The starting design was a nanobody modelled against a bacterial polymerase nucleotidyl transferase domain-containing protein, with both its CDR loops and its framework touching the target.

Target sequence: MTQAQLLQHIKNHAMDLYGDRFRGLVLYGSVARGEAGEDSDLDLLCLLEGPVDIIRETLRLTGDLYALQLQYLEMPISVKAVDVADYERGAYPLVIEARKEGVLV

Starting nanobody: QVQLQESGGGLVQPGGSLTLSCAASGYSVRILFSGWFRQAPGKENEGVAAIEIGKGDTTYADSVKGRFTISRDNAKDTVYLRMNSLKPEDTAIYYCASLMFNPETGKVNIYWGQGTQVTVSS

Predicted structure:
Amino acid sequence: MTQAQLLQHIKNHAMDLYGDRFRGLVLYGSVARGEAGEDSDLDLLCLLEGPVDIIRETLRLTGDLYALQLQYLEMPISVKAVDVADYERGAYPLVIEARKEGVLV
Amino acid sequence: QVQLQESGGGLVQPGGSLTLSCAASGYSVRILFSGWFRQAPGKENEGVAAIEIGKGDTTYADSVKGRFTISRDNAKDTVYLRMNSLKPEDTAIYYCASLMFNPETGKVNIYWGQGTQVTVSS
Repeated sequence: MTQAQLLQHIKNHAMDLYGDRFRGLVLYGSVARGEAGEDSDLDLLCLLEGPVDIIRETLRLTGDLYALQLQYLEMPISVKAVDVADYERGAYPLVIEARKEGVLV
Repeated sequence: QVQLQESGGGLVQPGGSLTLSCAASGYSVRILFSGWFRQAPGKENEGVAAIEIGKGDTTYADSVKGRFTISRDNAKDTVYLRMNSLKPEDTAIYYCASLMFNPETGKVNIYWGQGTQVTVSS
């Protein structure tokens, strides 16, 4: 399974899970920069329409995607839920980093 | 039979500190994600802090950023919540939660502790 195919599977899963609340999937970090090494993660933000309990939704996403992780052994999948309003305004360092370098999937 | 046991709750004055612990025991499982949630009287359960196992990334609710620190002792399967500068609005039952993969069943489940009371009052 290619990285592009994996990213599309993750996006489809998020759309199925969240429906109208899903606002996008952003690839960031070393993979997005083209700097990925052996110890790199596939770093993703799942943008959701608020209100969002980011801890609860990240836990849900991590669990729901673990079957894909088991099929993709090249690197760990790291997904975090983010309120889309916080993303758009750059509310904290994680989203600031993702806004600078991220690629919309 | 996976069990999570919280400890460290209690009564503390505003501005005080507590450290909560969450010890996991039971079957050989792979912990994927650990976190703390809380429920104040008359409010919904809310996420407080989380730590992703492996990479070690942490996430905090806005209301606790800069005051609370989540950490993990890898050797003991124990997760901690250090709470500083406590406020009356931090009064709640605190629950630890862990997302775990069981390689024998192939299933991912969320496990919850029984809760520990934190009361911040004069």

Residues are numbered sequentially along each chain, without an antibody numbering scheme. All structures here were predicted, and every change in binding was scored by a computational model rather than measured.

Much of the nanobody lay along a helical stretch of the target, from I54 to L70. Framework F37 and CDR2 residues A50 and T59 gathered around the target's I55, while F33 of CDR1 and L99 of CDR3 covered the middle. At the far end, the nanobody's R30, L32, F101 and V108 surrounded the target's Y66. Off to the side, CDR2 formed salt bridges with the target's D41, D43 and K80.

The first mutant carried D57->P in CDR2, replacing an aspartate that rested against the target's K80 and formed a salt bridge with it. It ranked lower than the starting design. Proline only grazed K80, and although the nanobody's T59 picked up a hydrogen bond to that lysine, E52 lost its bond to the target's S78 and K55 its bridge to the target's D43. Removing the charge and constraining the backbone probably both unsettled the loop.

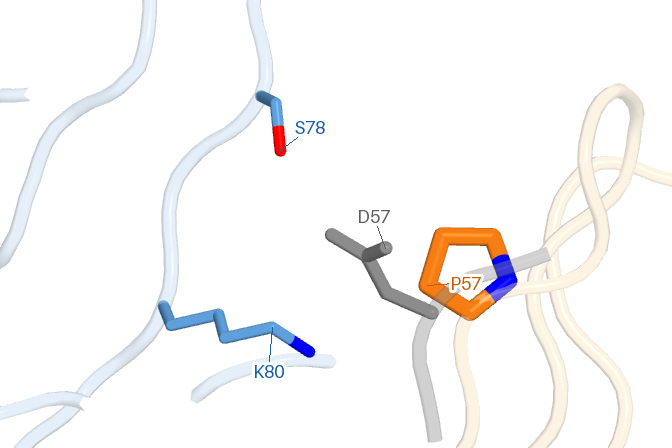
D57->P near the target's S78 and K80, with the old side chain in gray, the new one in orange and target residues in blue. Throughout, dashed lines are the polar contacts of just the one model drawn; the text follows the consensus of the predictions, so the two can differ.

Also in CDR2, G54->R put a long side chain where glycine had made no lasting contact. This mutant outperformed the starting design in silico. The arginine formed a salt bridge with the target's D41 and leaned against its P76, both in loops. Those gains apparently outweighed the loss of the nanobody's E52 links to S78 and K80, and of D57's close fit against K80. The G54->R design became the current lead.

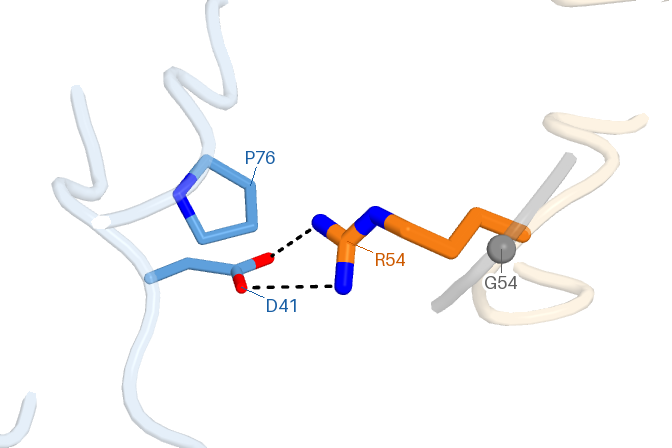
G54->R with the target's D41 and P76.

Next door, K55->R exchanged a lysine that bridged to the target's D41 and D43 while sitting near the like-charged K80. The predicted effect was neutral. Arginine kept both salt bridges, which suggests that either long, positive side chain could serve this acidic patch. Lysine stayed.

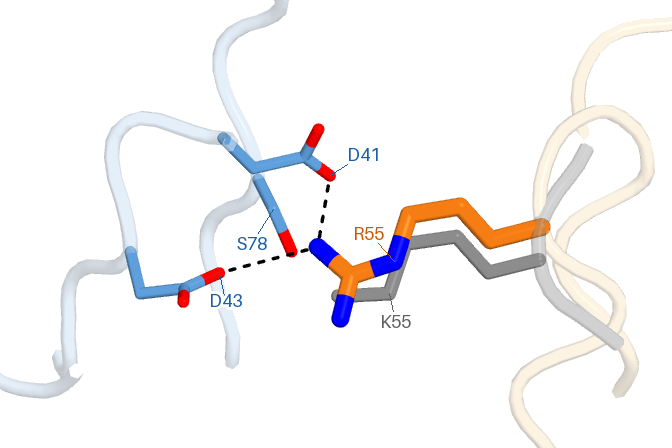
K55->R with the target's D41, D43 and S78.

In CDR1, R30->L removed an arginine that hydrogen-bonded to the target's Y66. The mutant ranked level with the current lead and was not kept. Leucine hardly reached the tyrosine, so the hydrogen bond seems to have added little, perhaps because water can satisfy such groups about as well.

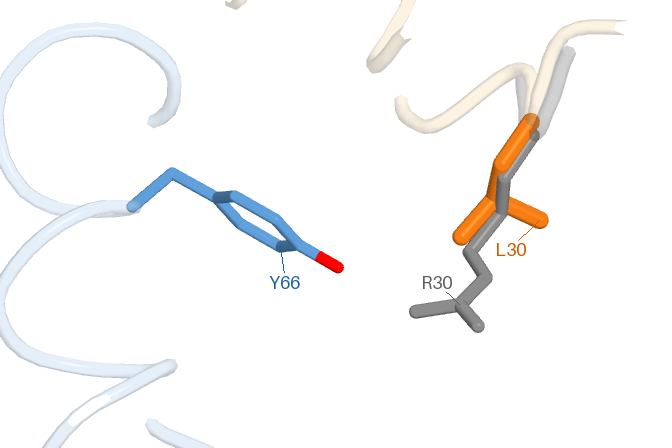
R30->L beside the target's Y66.

L99->R changed the CDR3 leucine that lay against the target's T62 and G63. It was far inferior by the score. The model could not place this mutant on the target with confidence, leaving no reliable contacts to read. Since glycine lets a partner come very close to a helix, there may have been no room for something as long as arginine.

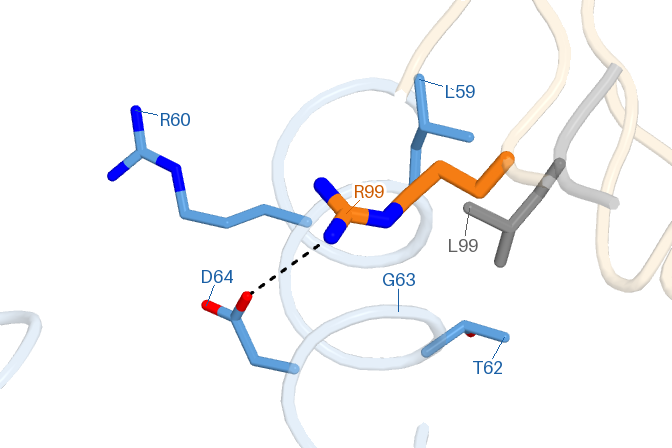
L99->R with the target's L59, R60, T62, G63 and D64.

With L32->I, the CDR1 leucine resting on the target's Y66 was swapped for its isomer. The score showed no real difference. Isoleucine held the same contact, evidently offering the ring a comparable nonpolar surface, and the current lead was unchanged.

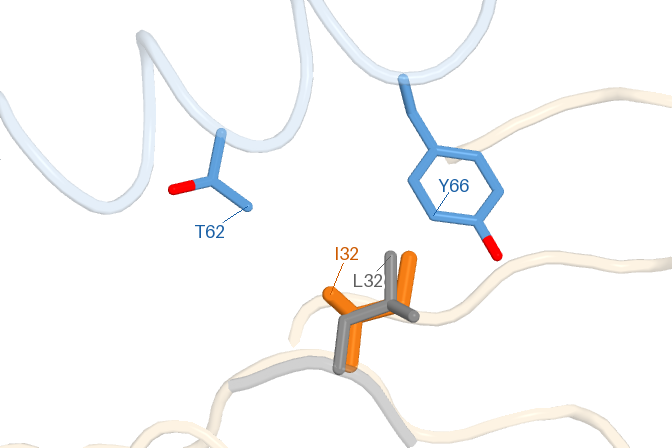
L32->I with the target's T62 and Y66.

L99->F placed an aromatic ring where leucine met the target's T62 and G63. The predicted effect was strongly negative. Phenylalanine lay against the target's L59 instead, and its neighbours rearranged: the nanobody's F33 traded the target's T58 for T62, and K55 lost its bridge to D43. New contacts made by the nanobody's A50 and V108 did not compensate. Phenylalanine is hydrophobic like leucine, so bulk was the likelier problem.

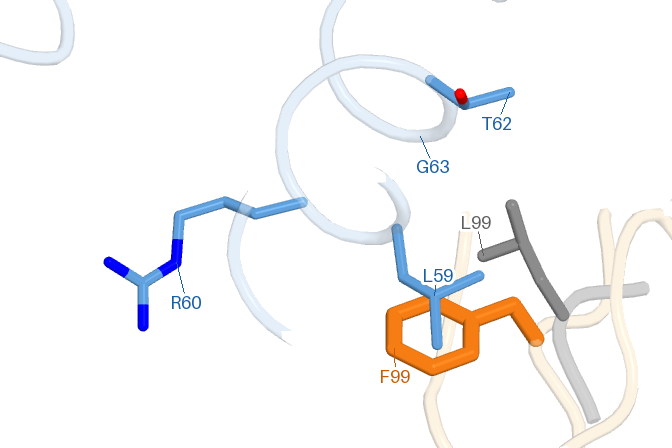
L99->F with the target's L59, R60, T62 and G63.

L32->T substituted a small, polar residue for the leucine on the target's Y66. This mutant underperformed the current lead in silico. Threonine left the tyrosine and merely brushed the target's T62. The nanobody's R30 also lost its hydrogen bond to Y66, and F101 its contact with the target's L70, suggesting that a nonpolar residue at 32 helped hold this whole end together.

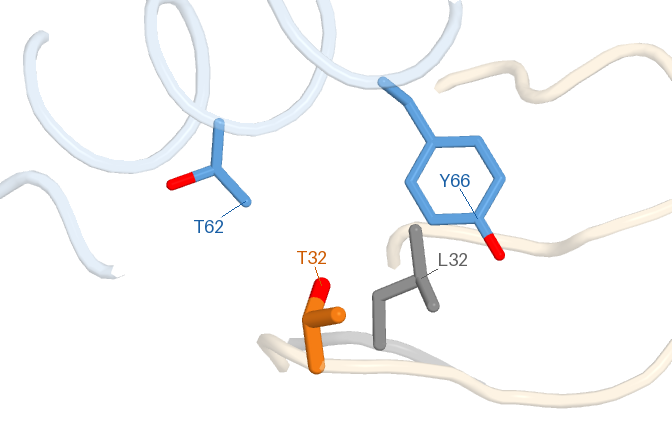
L32->T with the target's T62 and Y66.

Back in CDR2, K55->H replaced the lysine paired with the target's D41 and D43. It ranked below the current lead. Histidine made a hydrogen bond to D41, but the salt bridges were gone. Being shorter and mostly uncharged at neutral pH, it probably could not do what lysine and arginine both had.

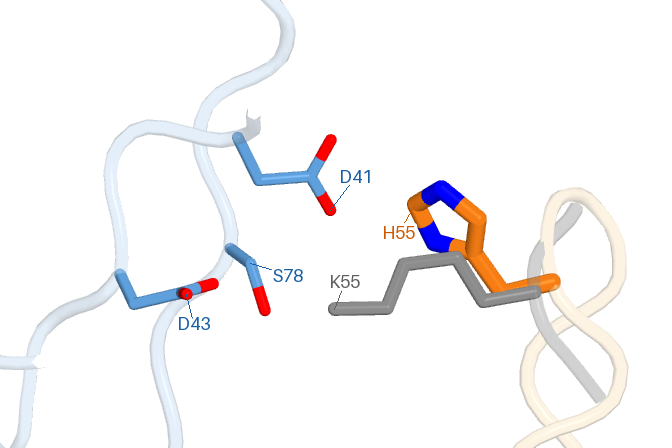
K55->H with the target's D41, D43 and S78.

L32->D introduced a negative charge in place of the leucine touching the target's Y66. By the score, it was inferior. Aspartate settled against the target's T62, and the nanobody's I31 moved onto Y66. As with threonine, the R30 bond to Y66 and the F101 contact with L70 disappeared, and this time framework N45 also lost a hydrogen bond to the target's R56. A polar group again seemed a poor partner for the ring.

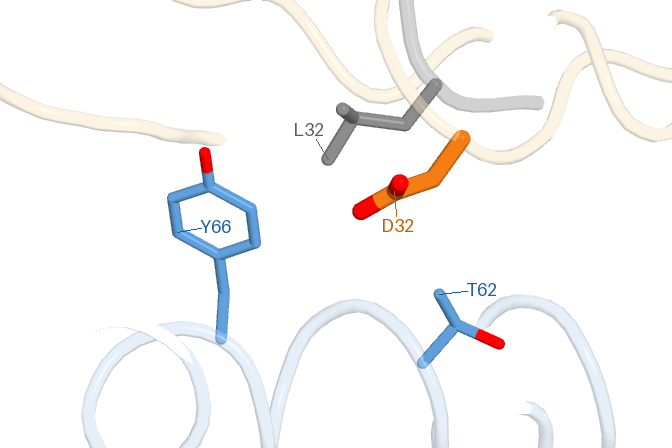
L32->D with the target's T62 and Y66.

L32->V shortened that same leucine on the target's Y66. It performed on a par with the current lead in silico and was not carried forward. Valine still reached the tyrosine, and the nanobody's V108 gained a contact with the target's G63. Valine and threonine are almost the same shape, so their different outcomes point to nonpolar character mattering more than length here.

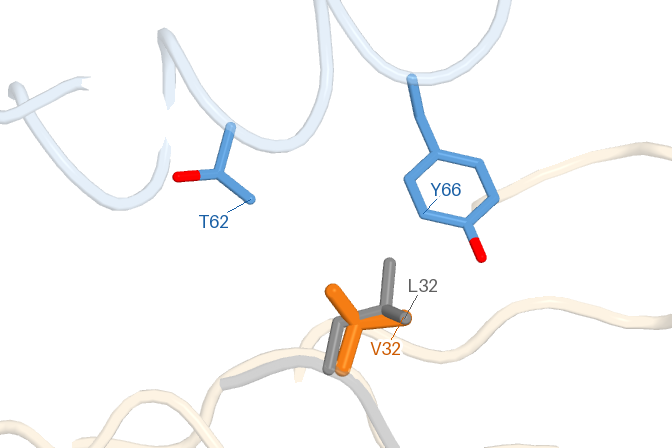
L32->V with the target's T62 and Y66.

L99->D put a short, acidic side chain in place of the leucine over the target's T62 and G63. Its rank was essentially unchanged, and leucine stayed. Aspartate touched the target's L59, while the nanobody's F33 and V108 took up contacts with T62 and G63 respectively. Phenylalanine had prompted similar shifts with a very different result, so the contacts alone do not explain this. Size may, since aspartate is compact enough to avoid crowding.

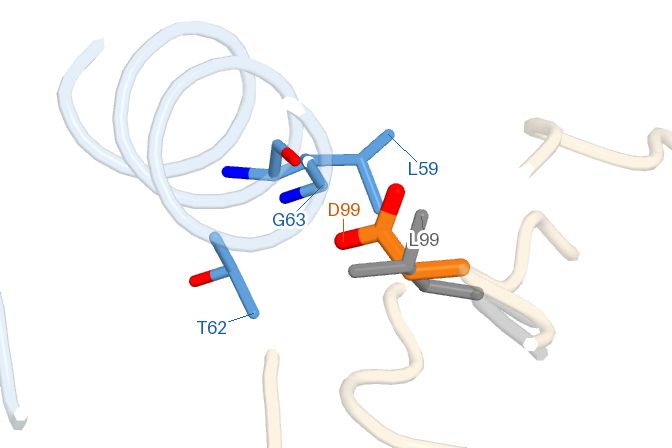
L99->D with the target's L59, T62 and G63.

Further along CDR3, G106->R added a side chain at a glycine with no persistent target contact. The predicted effect was negligible, and the mutation was dropped. The arginine only skimmed the target's L70. Unlike the one at position 54, it found no acidic partner, which may be why it added nothing.

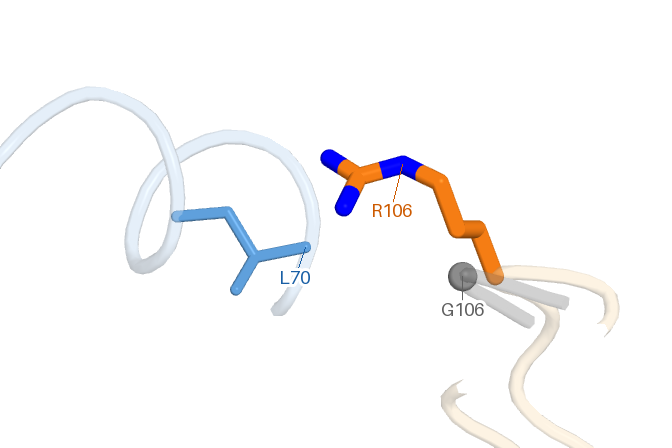
G106->R beside the target's L70.

F101->Y added a hydroxyl to the CDR3 ring lying against the target's Y66 and L70. The mutant was neither superior nor inferior by the score. Tyrosine preserved both contacts and gained no hydrogen bond, so the ring presumably did the work in either case. Phenylalanine was retained.

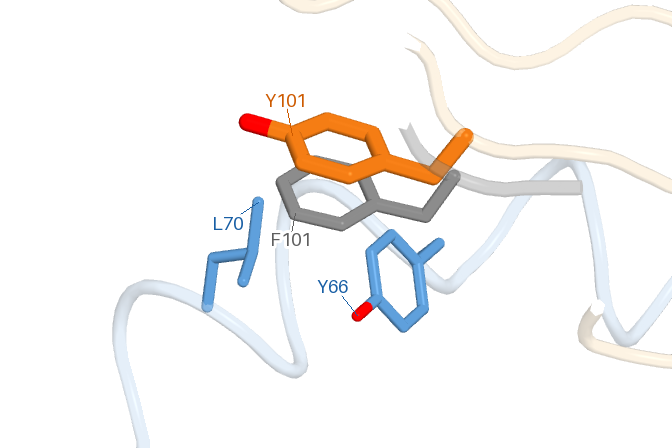
F101->Y with the target's Y66 and L70.

L99->K brought a flexible, positive side chain to the leucine's place against the target's T62 and G63. It underperformed by a wide margin in silico. As with arginine, the model found no convincing way to seat the nanobody. Given that aspartate was tolerated, polarity alone seems an unlikely cause; length, perhaps compounded by positive charge, fits better.

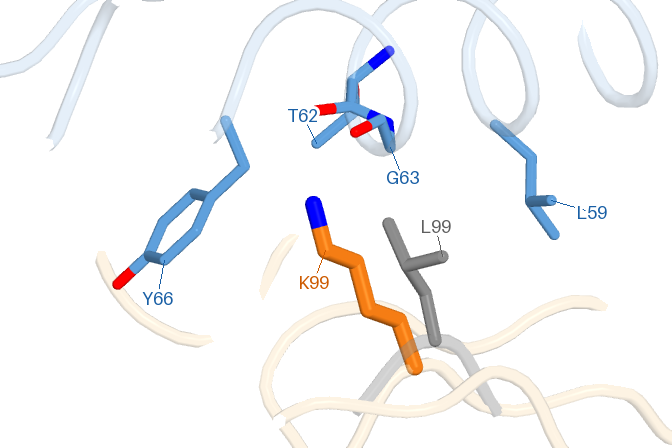
L99->K laid onto the earlier design's pose, with the target's L59, T62, G63 and Y66.

In CDR1, F33->M replaced the ring that sat on the target's T58 and L59. This mutant ranked higher than the current lead. Methionine kept both contacts and extended to the target's T62, a turn further along the helix. Elsewhere, the nanobody's V108 gained the target's G63 and K55 was no longer close to the like-charged K80, although I110 lost the target's L59 and framework D62 came near the target's similarly acidic D86. A flexible, unbranched chain probably followed the helix surface better than a rigid ring. The current lead now carried G54->R + F33->M.

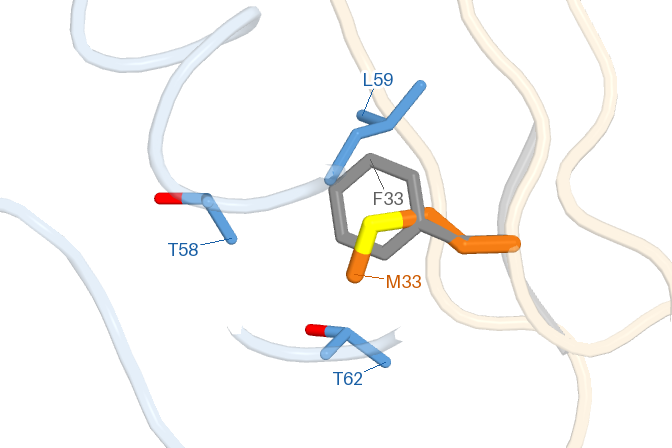
F33->M with the target's T58, L59 and T62.

On that background, L99->P substituted proline for the leucine contacting the target's T62 and G63. The two designs ranked about equally, so leucine remained. Proline touched the target's L59 instead. Like aspartate it is compact, which supports the idea that this position could give up bulk more easily than take it on.

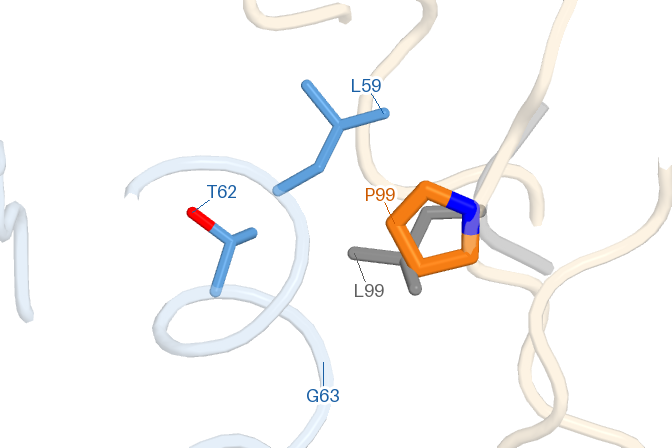
L99->P with the target's L59, T62 and G63.

V108->P changed the CDR3 valine resting on the target's G63 and Y66. There was no appreciable predicted effect, and the mutation was not kept. Proline maintained both contacts, though the nanobody's F101 slipped off the target's L70. Either small, nonpolar side chain appeared able to fill the space.

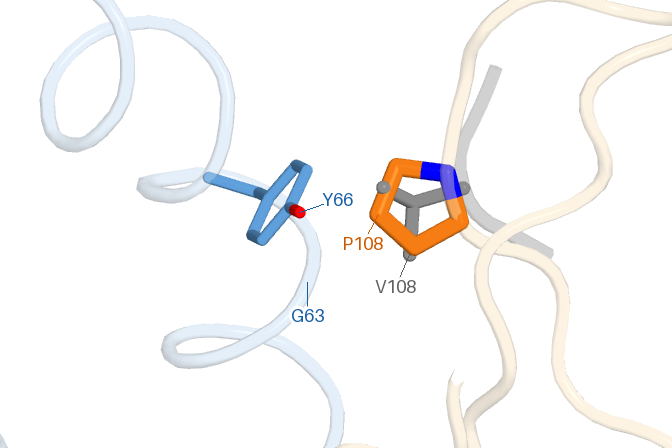
V108->P with the target's G63 and Y66.

The best design overall was G54->R + F33->M, which ranked higher than the starting nanobody and had a confidently predicted interface.

Final nanobody: QVQLQESGGGLVQPGGSLTLSCAASGYSVRILMSGWFRQAPGKENEGVAAIEIRKGDTTYADSVKGRFTISRDNAKDTVYLRMNSLKPEDTAIYYCASLMFNPETGKVNIYWGQGTQVTVSS

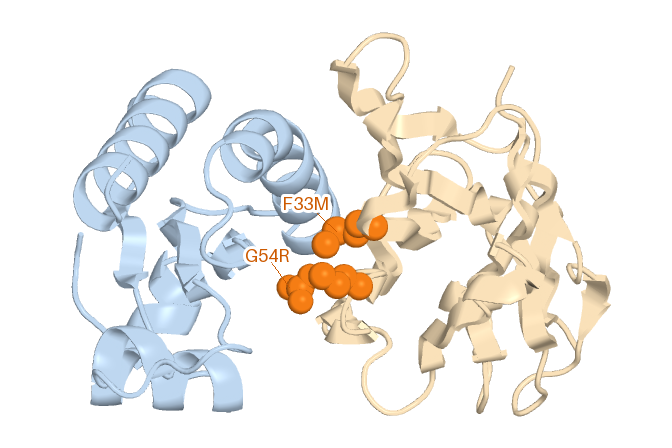
The whole final complex, with the target in pale blue, the nanobody in pale orange and the side chains that differ from the start as orange spheres.

For this target, the predictions favor a close, mostly nonpolar fit along the helical face from I55 to L70. At nanobody position 33, flexible methionine was preferred to phenylalanine over the target's T58, L59 and T62. Around the target's Y66, the model favored leucine, isoleucine or valine at 32, and accepted either phenylalanine or tyrosine at 101 and valine or proline at 108. The nanobody's F37, A50 and T59 covered the target's I55 in both the starting and final designs, but were never varied, so their preferences remain unknown.

Beside the helix, the predictions favor long, positive side chains facing the target's acidic D41: arginine at nanobody position 54, and lysine or arginine at 55. Arginine offered no clear advantage at 30 or 106, where it had no such partner.

The choices to avoid, by these predictions, are polar threonine or aspartate at nanobody position 32, histidine at 55 and proline at 57, the last tested only in the starting design. Above all, position 99 should stay compact where it faces the target's T62 and G63. Leucine, aspartate and proline were all acceptable there, while phenylalanine, lysine and arginine caused the largest drops in predicted binding.